# Design review: a 72-residue minibinder against an L,D-transpeptidase

The target is an L,D-transpeptidase from *Pseudanabaena* sp. FACHB-2040, possibly one domain of the full protein.

Target sequence: MAAAKAASSNAAVDPTLESNRLEIELSRRTVTLYRNNAKVRSYPIGVGRQGWETPEGQFRVMQMRRNPVWIHPFTNESFPPGHPENPLGSYWIGFWRNGEDWIGFHGTPPSDRQTVGQAISHGCIRMYDEDIAELYNEVNLGRQVIVKP

Starting binder sequence: QEKKDKKKAKKLLKKFNKAVKKAKKEGLKVPKESLEAPSYEEKIKYLKANIEALEEGLKSNDLSEEFIRARA

Predicted structure:
């Protein structure tokens, strides 16, 4: 049995892809960090649920925060870091905005860890807190974020 | 056309460097890698996109740094 060569899951069909980027595959519930066009690491992710799909396309990191205060987009209530009703965990990496509402990567409090890997959010990408902590150190404003089905 | 693109890339690089300096001063995470591109056309696209992201990050930082209205 020949080992399949890990095709650097190759973005050859889109010449706008940058060699240092994040790729989200919604159907596989995975985000992959690319450096110099090589896969460095992949993480399981929660994604937007039916009716609230995570937008597909090419985006860039535009916002980064540690220990974010969450503003609930439907009620306008705010919840400080660590509050049981704050779903964002310890890190935020925003890449898409529609008006005042953001979609991005966020961590998860202990009570929400089981949602990673599921299509359950209103569009944001959920990550284990330890995973987004790692990702946060690897990315910067302007990092390309590709969202694929 | 290459001479025009080279001049434009140089102007954008100056703007990019200024935005990076300001963002670093405010504690924001900025691009660390050199801007590699196979052509001036590609370099211009890269610089414009990163300037936009940096300017958005600076603007967002001014308004309310810790408050995130997110569709979690």
């Amino acid at each position: 049995m020949a080992a399949a060569k890990a095709a650097s899951s190759n973005a050859a069909v889109d010449p706008t892809l940058e060699s240092n980027r994040l790729e989200i595959e919604l159907s596989r519930r995975t985000v992959t960090l690319y450096r110099n066009n090589a896969k460095v690491r992949s993480y399981p992710i929660g994604v937007g649920r039916q009716g609230w799909e995570t937008p597909e396309g090419q985006f860039r990191v535009m916002q980064m925060r540690r220990n974010p205060v969450w503003i609930h987009p439907f009620t306008n209530e705010s919840f400080p870091p660590g509050h049981p009703e704050n779903p964002l965990g310890s890190y935020w990496i925003g890449f898409w905005r529609n008006g005042e509402d953001w979609i991005g990567f966020h961590g998860t409090p202990p009570s929400d860890r089981q949602t990673v890997g599921q299509a359950i959010s209103h569009g944001c990408i959920r990550m284990y807190d330890e995973d987004i902590a790692e990702l946060y150190n690897e990315v910067n404003l302007g990092r390309q974020v590709i969202v694929k089905p | 056309q290459e001479k025009k693109d080279k001049k434009k890339a140089k102007k954008l690089l100056k703007k990019f460097n200024k935005a990076v300096k300001k963002a670093k001063k405010e504690g924001l995470k900025v691009p660390k890698e050199s801007l590699e591109a196979p052509s001036y056309e590609e370099k211009i696209k890269y610089l414009k996109a990163n300037i936009e992201a940096l300017e958005e990050g600076l603007k967002s930082n001014d308004l309310s740094e810790e408050f995130i209205r997110a569709r979690a």

Every structure and every binding effect described here was computed by a model; nothing was measured.

## Variant 1: E to N at position 33

This variant carried one mutation, E to N at position 33, in a binder loop. The modelled interaction got much stronger, and N33 entered the running best. E33 had only grazed the target's N20, N140 and R143. N33 formed an H-bond to the target's S78, but the whole binder also shifted: P31 now packed against the target's I71 and S78, and K29 exchanged contacts with M64 and N140 for a salt bridge with E100. The gain therefore probably reflects the new placement as well as the new side chain.

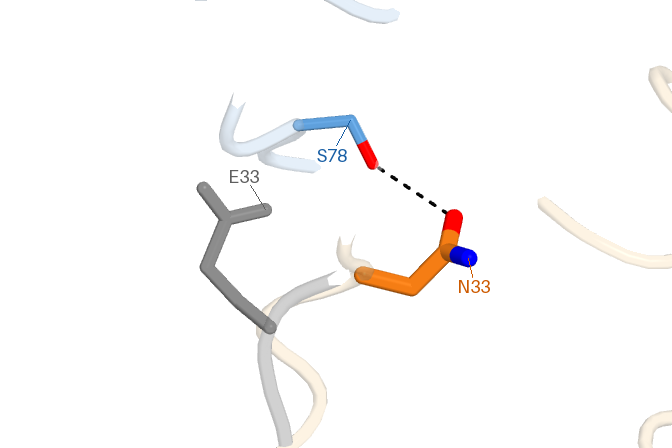
E to N at position 33, with the old side chain in gray, the new one in orange and the target's S78 in blue. Dashes in these pictures mark polar contacts in a single prediction; some don't hold up in repeat predictions, and the text doesn't count them.

## Variant 2: N to D at position 50

The mutation was N to D at position 50, in the binder's second helix. It was predicted to bind far more weakly, so N50 stayed. N50 sat near the target's V69, S78 and P80 without much contact. The model could not place D50 with confidence, so its contacts cannot be described. One possible reason is that a negative charge gains little beside the nonpolar V69 and P80.

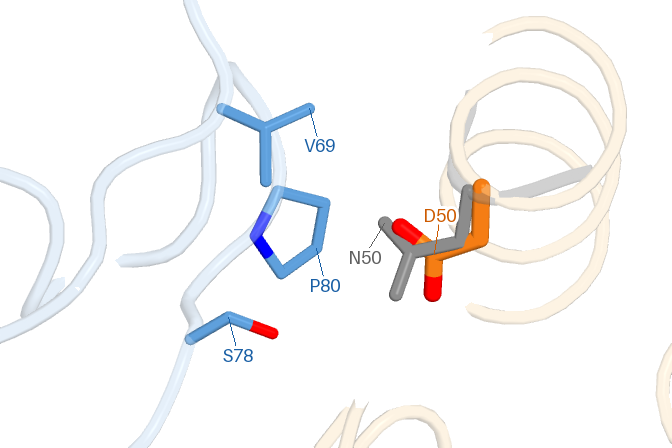
N to D at position 50, with the target's V69, S78 and P80.

## Variant 3: E to Y at position 66

Here E became Y at position 66, in the binder's C-terminal loop. The modelled interface improved, and Y66 was carried forward. E66 had made a salt bridge with the target's R65; Y66 gave that up and rested against the same arginine. The larger aromatic surface may more than repay the lost charge pairing. Elsewhere, A72 gained a backbone-to-backbone H-bond with the target's H122, while K32 lost one with N76.

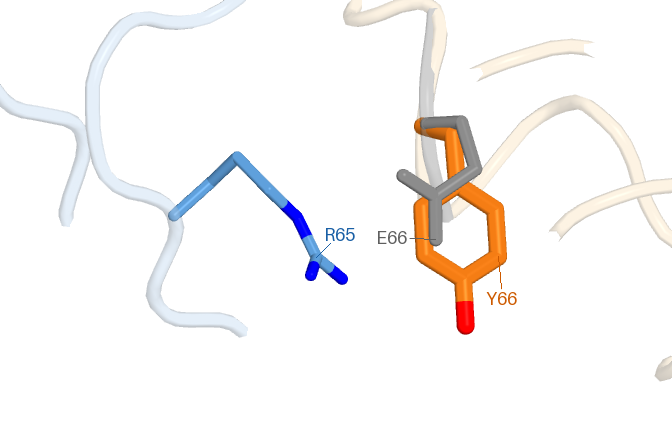
E to Y at position 66, with the target's R65.

## Variant 4: N to Q at position 33, S to N at position 34, E to D at position 36

Three neighboring loop mutations came together: N to Q at position 33, S to N at position 34 and E to D at position 36. The set was expected to help, and all three joined the running best. Q33 kept the H-bond to the target's S78. N34 kept its H-bond to E77 and its contact with F79, and its side chain added an H-bond to the backbone of S78. D36 formed an H-bond to H83, which E36 had only brushed. K32 also gained a salt bridge with E77. Added polar contacts may explain the gain, but the mutations' shares cannot be separated.

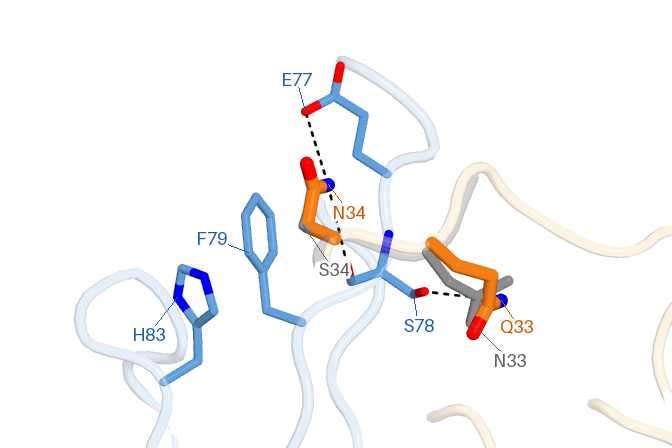
N to Q at position 33 and S to N at position 34, with the target's E77, S78, F79 and H83.

## Variant 5: A to Y at position 72

A became Y at position 72, the binder's last residue. The predicted binding was essentially unchanged, so A72 was kept. A72 packed against the target's W70, P87 and H106. Y72 kept W70 and P87, lost H106, and added H72, P73 and H122. Meanwhile, neighboring R71 lost its contact with D101 and its backbone H-bonds with G123 and C124. The ring's extra contacts may roughly offset those losses.

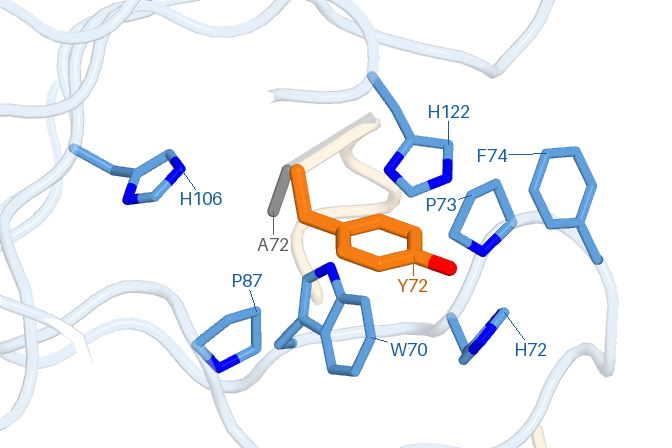
A to Y at position 72, with the target's W70, H72, P73, F74, P87, H106 and H122.

## Variant 6: K to Q at position 43

The mutation was K to Q at position 43, in the second helix. The model saw no meaningful change, and K43 remained. Neither side chain held a steady contact with the target, which fits the flat result. K29 did regain a salt bridge with the target's E100, with no visible benefit overall.

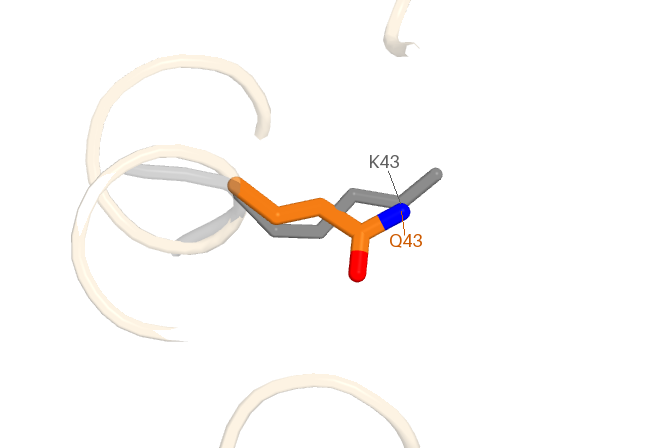
K to Q at position 43, with no target residue close enough to be drawn.

## Variant 7: S to N at position 64, A to N at position 70, A to V at position 72

This variant combined S to N at position 64, A to N at position 70 and A to V at position 72. The modelled interface deteriorated badly, and none was kept. N64 and N70 actually gained contacts: N64 with the target's E100 and W102, N70 with W70, W102 and C124. V72 kept A72's neighbors. However, R71 lost its contact with D101 and its backbone H-bonds with W102 and G123. Bulkier side chains on either side may have disturbed R71, though the culprit cannot be singled out.

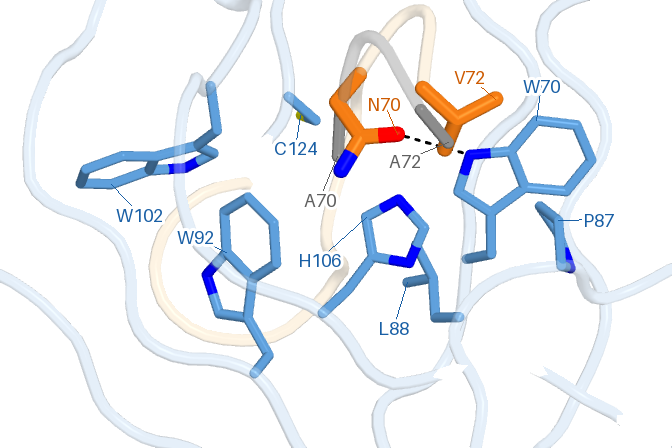
A to N at position 70 and A to V at position 72, with the target's W70, P87, L88, W92, W102, H106 and C124.

## Variant 8: K to A at position 29, F to I at position 67, A to E at position 70

The mutations were K to A at position 29, F to I at position 67 and A to E at position 70. Together they were expected to hurt severely, and the running best stood. Before, K29 lay loosely near the target's E100, F67 packed against V69, I71 and S78, and A70 sat against W92 with backbone H-bonds to W70 and I71. None of the new residues was placed reliably, so the contacts cannot show which mutation did the damage.

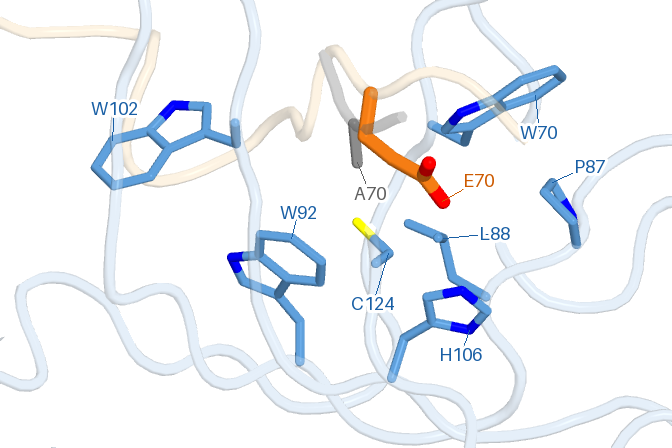
A to E at position 70, with the target's W70, P87, L88, W92, W102, H106 and C124.

## Variant 9: R to Y at position 71

R was replaced by Y at position 71. Predicted binding came out about level, so R71 stayed. R71 packed against the target's W52, D101, I103 and H122, with backbone H-bonds to W102, G123 and C124. Y71 kept the packing, reached P73 and F74, and made an H-bond to D101, but lost the backbone bonds to G123 and C124. These gains and losses plausibly cancel.

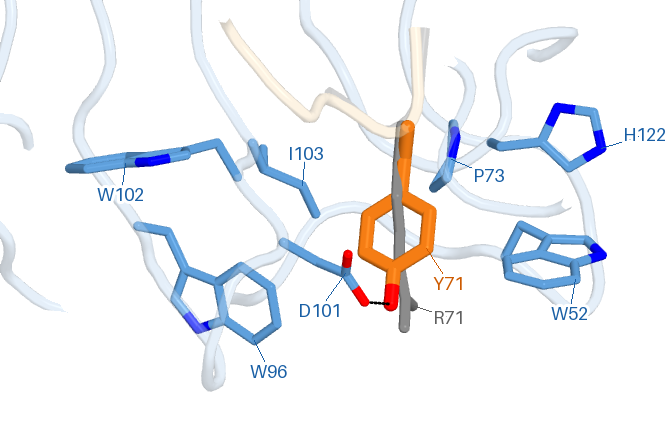
R to Y at position 71, with the target's W52, P73, W96, D101, W102, I103 and H122.

## Variant 10: A to L at position 72

The mutation was A to L at position 72. This variant was predicted to bind much more weakly, and A72 was retained. L72 held the target's W70 but lost P87 and H106. R71 again lost D101 and its backbone H-bonds with G123 and C124, as it had with Y72. The difference may be that leucine, unlike the larger aromatic tyrosine, found no new side-chain packing to compensate.

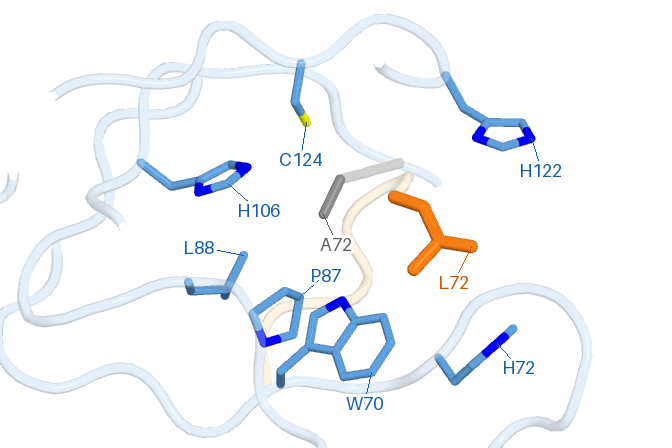
A to L at position 72, with the target's W70, H72, P87, L88, H106, H122 and C124.

## Variant 11: E to K at position 65, F to Y at position 67, R to S at position 69

Three mutations were made: E to K at position 65, F to Y at position 67 and R to S at position 69. The modelled interaction got far weaker, and all three were dropped. K65 lost E65's H-bonds to the target's Q63 and R65, while Y67 matched F67's contacts. S69 kept an H-bond to D101 but lost R69's salt bridge there, along with contacts to P73, N76 and E100. Placing positive K65 near R65 and shortening R69 could both have contributed.

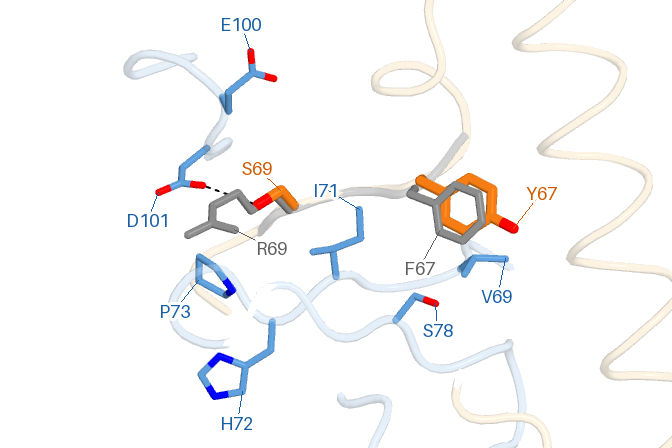
F to Y at position 67 and R to S at position 69, with the target's V69, I71, H72, P73, S78, E100 and D101.

## Variant 12: A to E at position 49

A became E at position 49, in the second helix. The interface was modelled as much worse, so A49 stayed. Both residues packed against the target's P81, and the only listed loss was N50's contact with V69. That seems too little to explain so large a drop; a charge beside a nonpolar proline may be part of it.

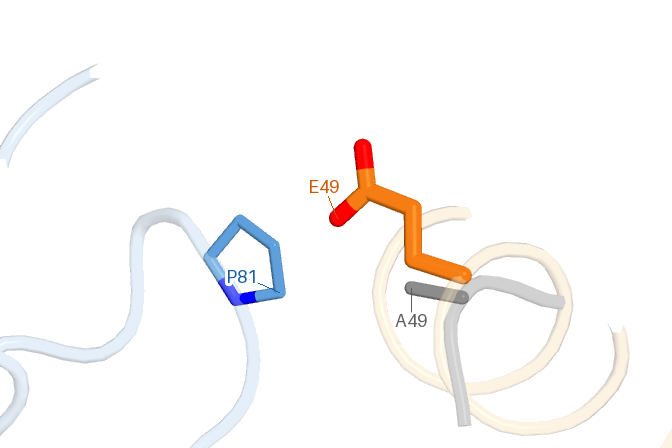
A to E at position 49, with the target's P81.

## Variant 13: P to S at position 31, Y to W at position 46, I to F at position 68

This set was P to S at position 31, Y to W at position 46 and I to F at position 68. It was predicted to bind far more weakly and was not adopted. S31 kept the target's N76 but lost I71 and S78. W46 traded G82 for P84. F68 retained W92 and its backbone H-bonds while adding Q63, R65 and P68. N50 lost V69, and F67 lost S78. Less nonpolar contact at position 31 may matter, but the mutations cannot be separated here.

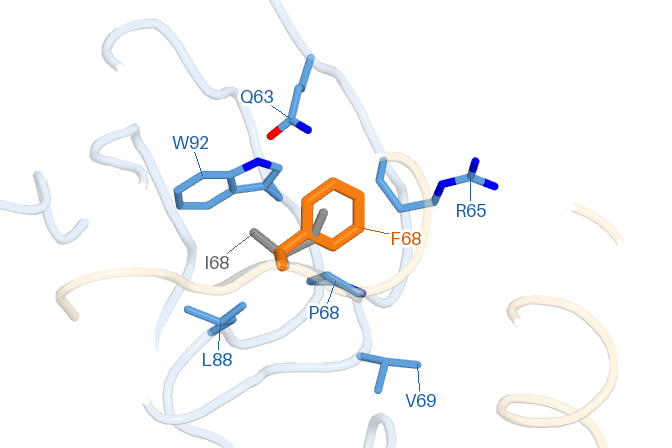
I to F at position 68, with the target's Q63, R65, P68, V69, L88 and W92.

## Variant 14: E to K at position 26, D to E at position 36, E to N at position 65

The mutations were E to K at position 26, D to E at position 36 and E to N at position 65. As a set they were computed to be neutral, and the running best was unchanged. Position 26 had no steady contact with the target either way. E36 lost D36's H-bond to H83, while N65 preserved E65's H-bonds to Q63 and R65. The H83 bond may therefore be worth little, unless another mutation masked its loss.

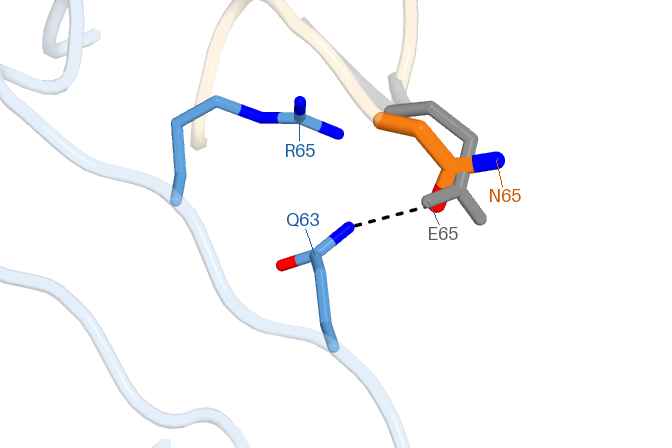
E to N at position 65, with the target's Q63 and R65.

## Variant 15: N to Q at position 50, R to H at position 69, R to K at position 71

Combined here were N to Q at position 50, R to H at position 69 and R to K at position 71. Predicted binding barely moved, so the running best was left alone. Q50 kept the target's V69 and added P80 and an H-bond to S78. H69 lost R69's salt bridge with D101 and its contacts with P73 and N76. K71 kept R71's contacts and backbone H-bonds, and added P73. Gains at position 50 may have balanced losses at position 69.

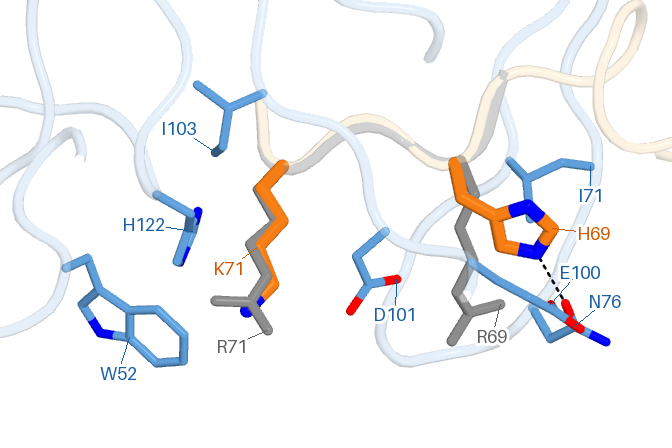
R to H at position 69 and R to K at position 71, with the target's W52, I71, N76, E100, D101, I103 and H122.

## Variant 16: N to L at position 50, F to Y at position 67, R to L at position 71

The three mutations were N to L at position 50, F to Y at position 67 and R to L at position 71. Together they were expected to hurt badly, and none was kept. L50 held the target's V69 and added P80; Y67 again matched F67's contacts. L71 kept its backbone H-bonds but lost W52, and K32 lost its salt bridge with E77. Leucine's inability to pair with D101 may have contributed, but the blame remains shared.

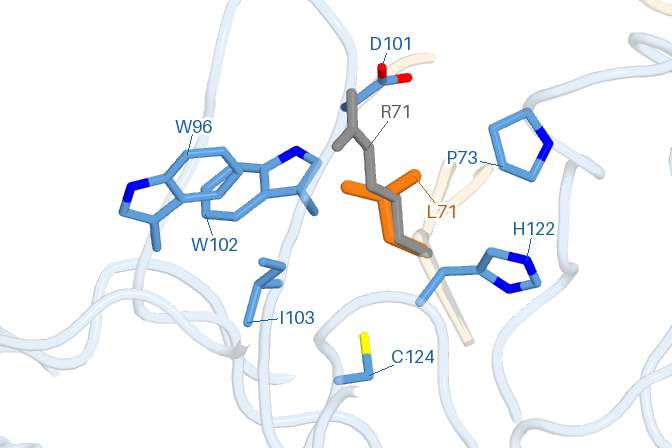
R to L at position 71, with the target's P73, W96, D101, W102, I103, H122 and C124.

## Variant 17: I to Y at position 68

I was replaced by Y at position 68. The modelled interaction weakened sharply, and I68 was kept. I68 packed against the target's W92 and made backbone H-bonds with V69 and I71. Y68 retained all of that and added Q63, R65 and P68, including an H-bond to R65. The contacts alone do not explain the loss; perhaps the larger ring fits this site poorly.

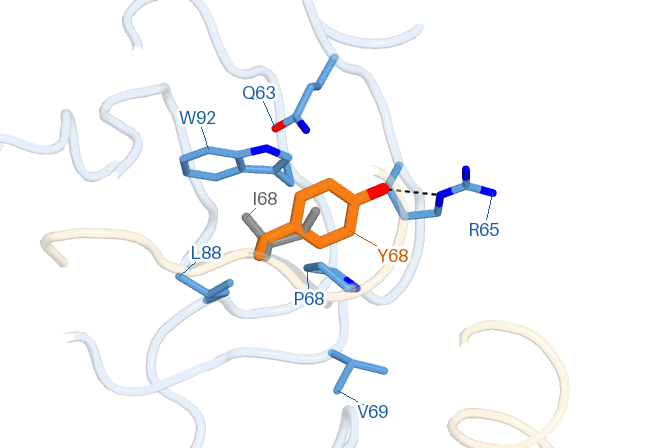
I to Y at position 68, with the target's Q63, R65, P68, V69, L88 and W92.

## The overall best

The best design carried Q33, N34, D36 and Y66, and was predicted to bind far more tightly than the starting binder.

Final binder sequence: QEKKDKKKAKKLLKKFNKAVKKAKKEGLKVPKQNLDAPSYEEKIKYLKANIEALEEGLKSNDLSEYFIRARA

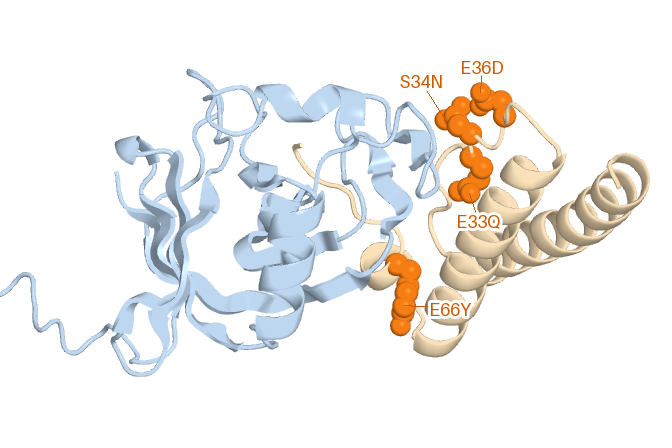
The whole final complex, with the target in pale blue, the binder in pale orange and the side chains that differ from the start as orange spheres.

## What this target wants from a binder

The modelled interface rests on three parts of the binder: the loop at 31 to 36, the helix face at 46, 49 and 50, and the C-terminal stretch from 64 to 72.

In the first loop, the predictions favor an uncharged amide at position 33, facing the target's S78. N34 and D36 arrived in a winning set, so their separate value is unproven, and E36 was later tolerated in a neutral one.

On the helix, they favor small A49 over glutamate, and neutral, polar N50 over aspartate. Glutamine at position 50 was tolerated in company; leucine appeared only in a losing set.

Along the C-terminal stretch, backbone H-bonds recur, and the side chains should leave them intact. The predictions favor aromatic Y66 against the target's R65, and I68 over tyrosine, with phenylalanine also doubtful. R71 can give way to tyrosine and perhaps lysine, both able to engage D101. At position 72, alanine or tyrosine is favored over leucine. R69 has the richest contacts, yet histidine was tolerated in a neutral set, so its salt bridge may not be essential. Replacements at F67 and A70 appeared only in losing combinations, which advises caution rather than a verdict.

Above all, more contacts did not guarantee a better prediction: Y68 gained several and still fared much worse.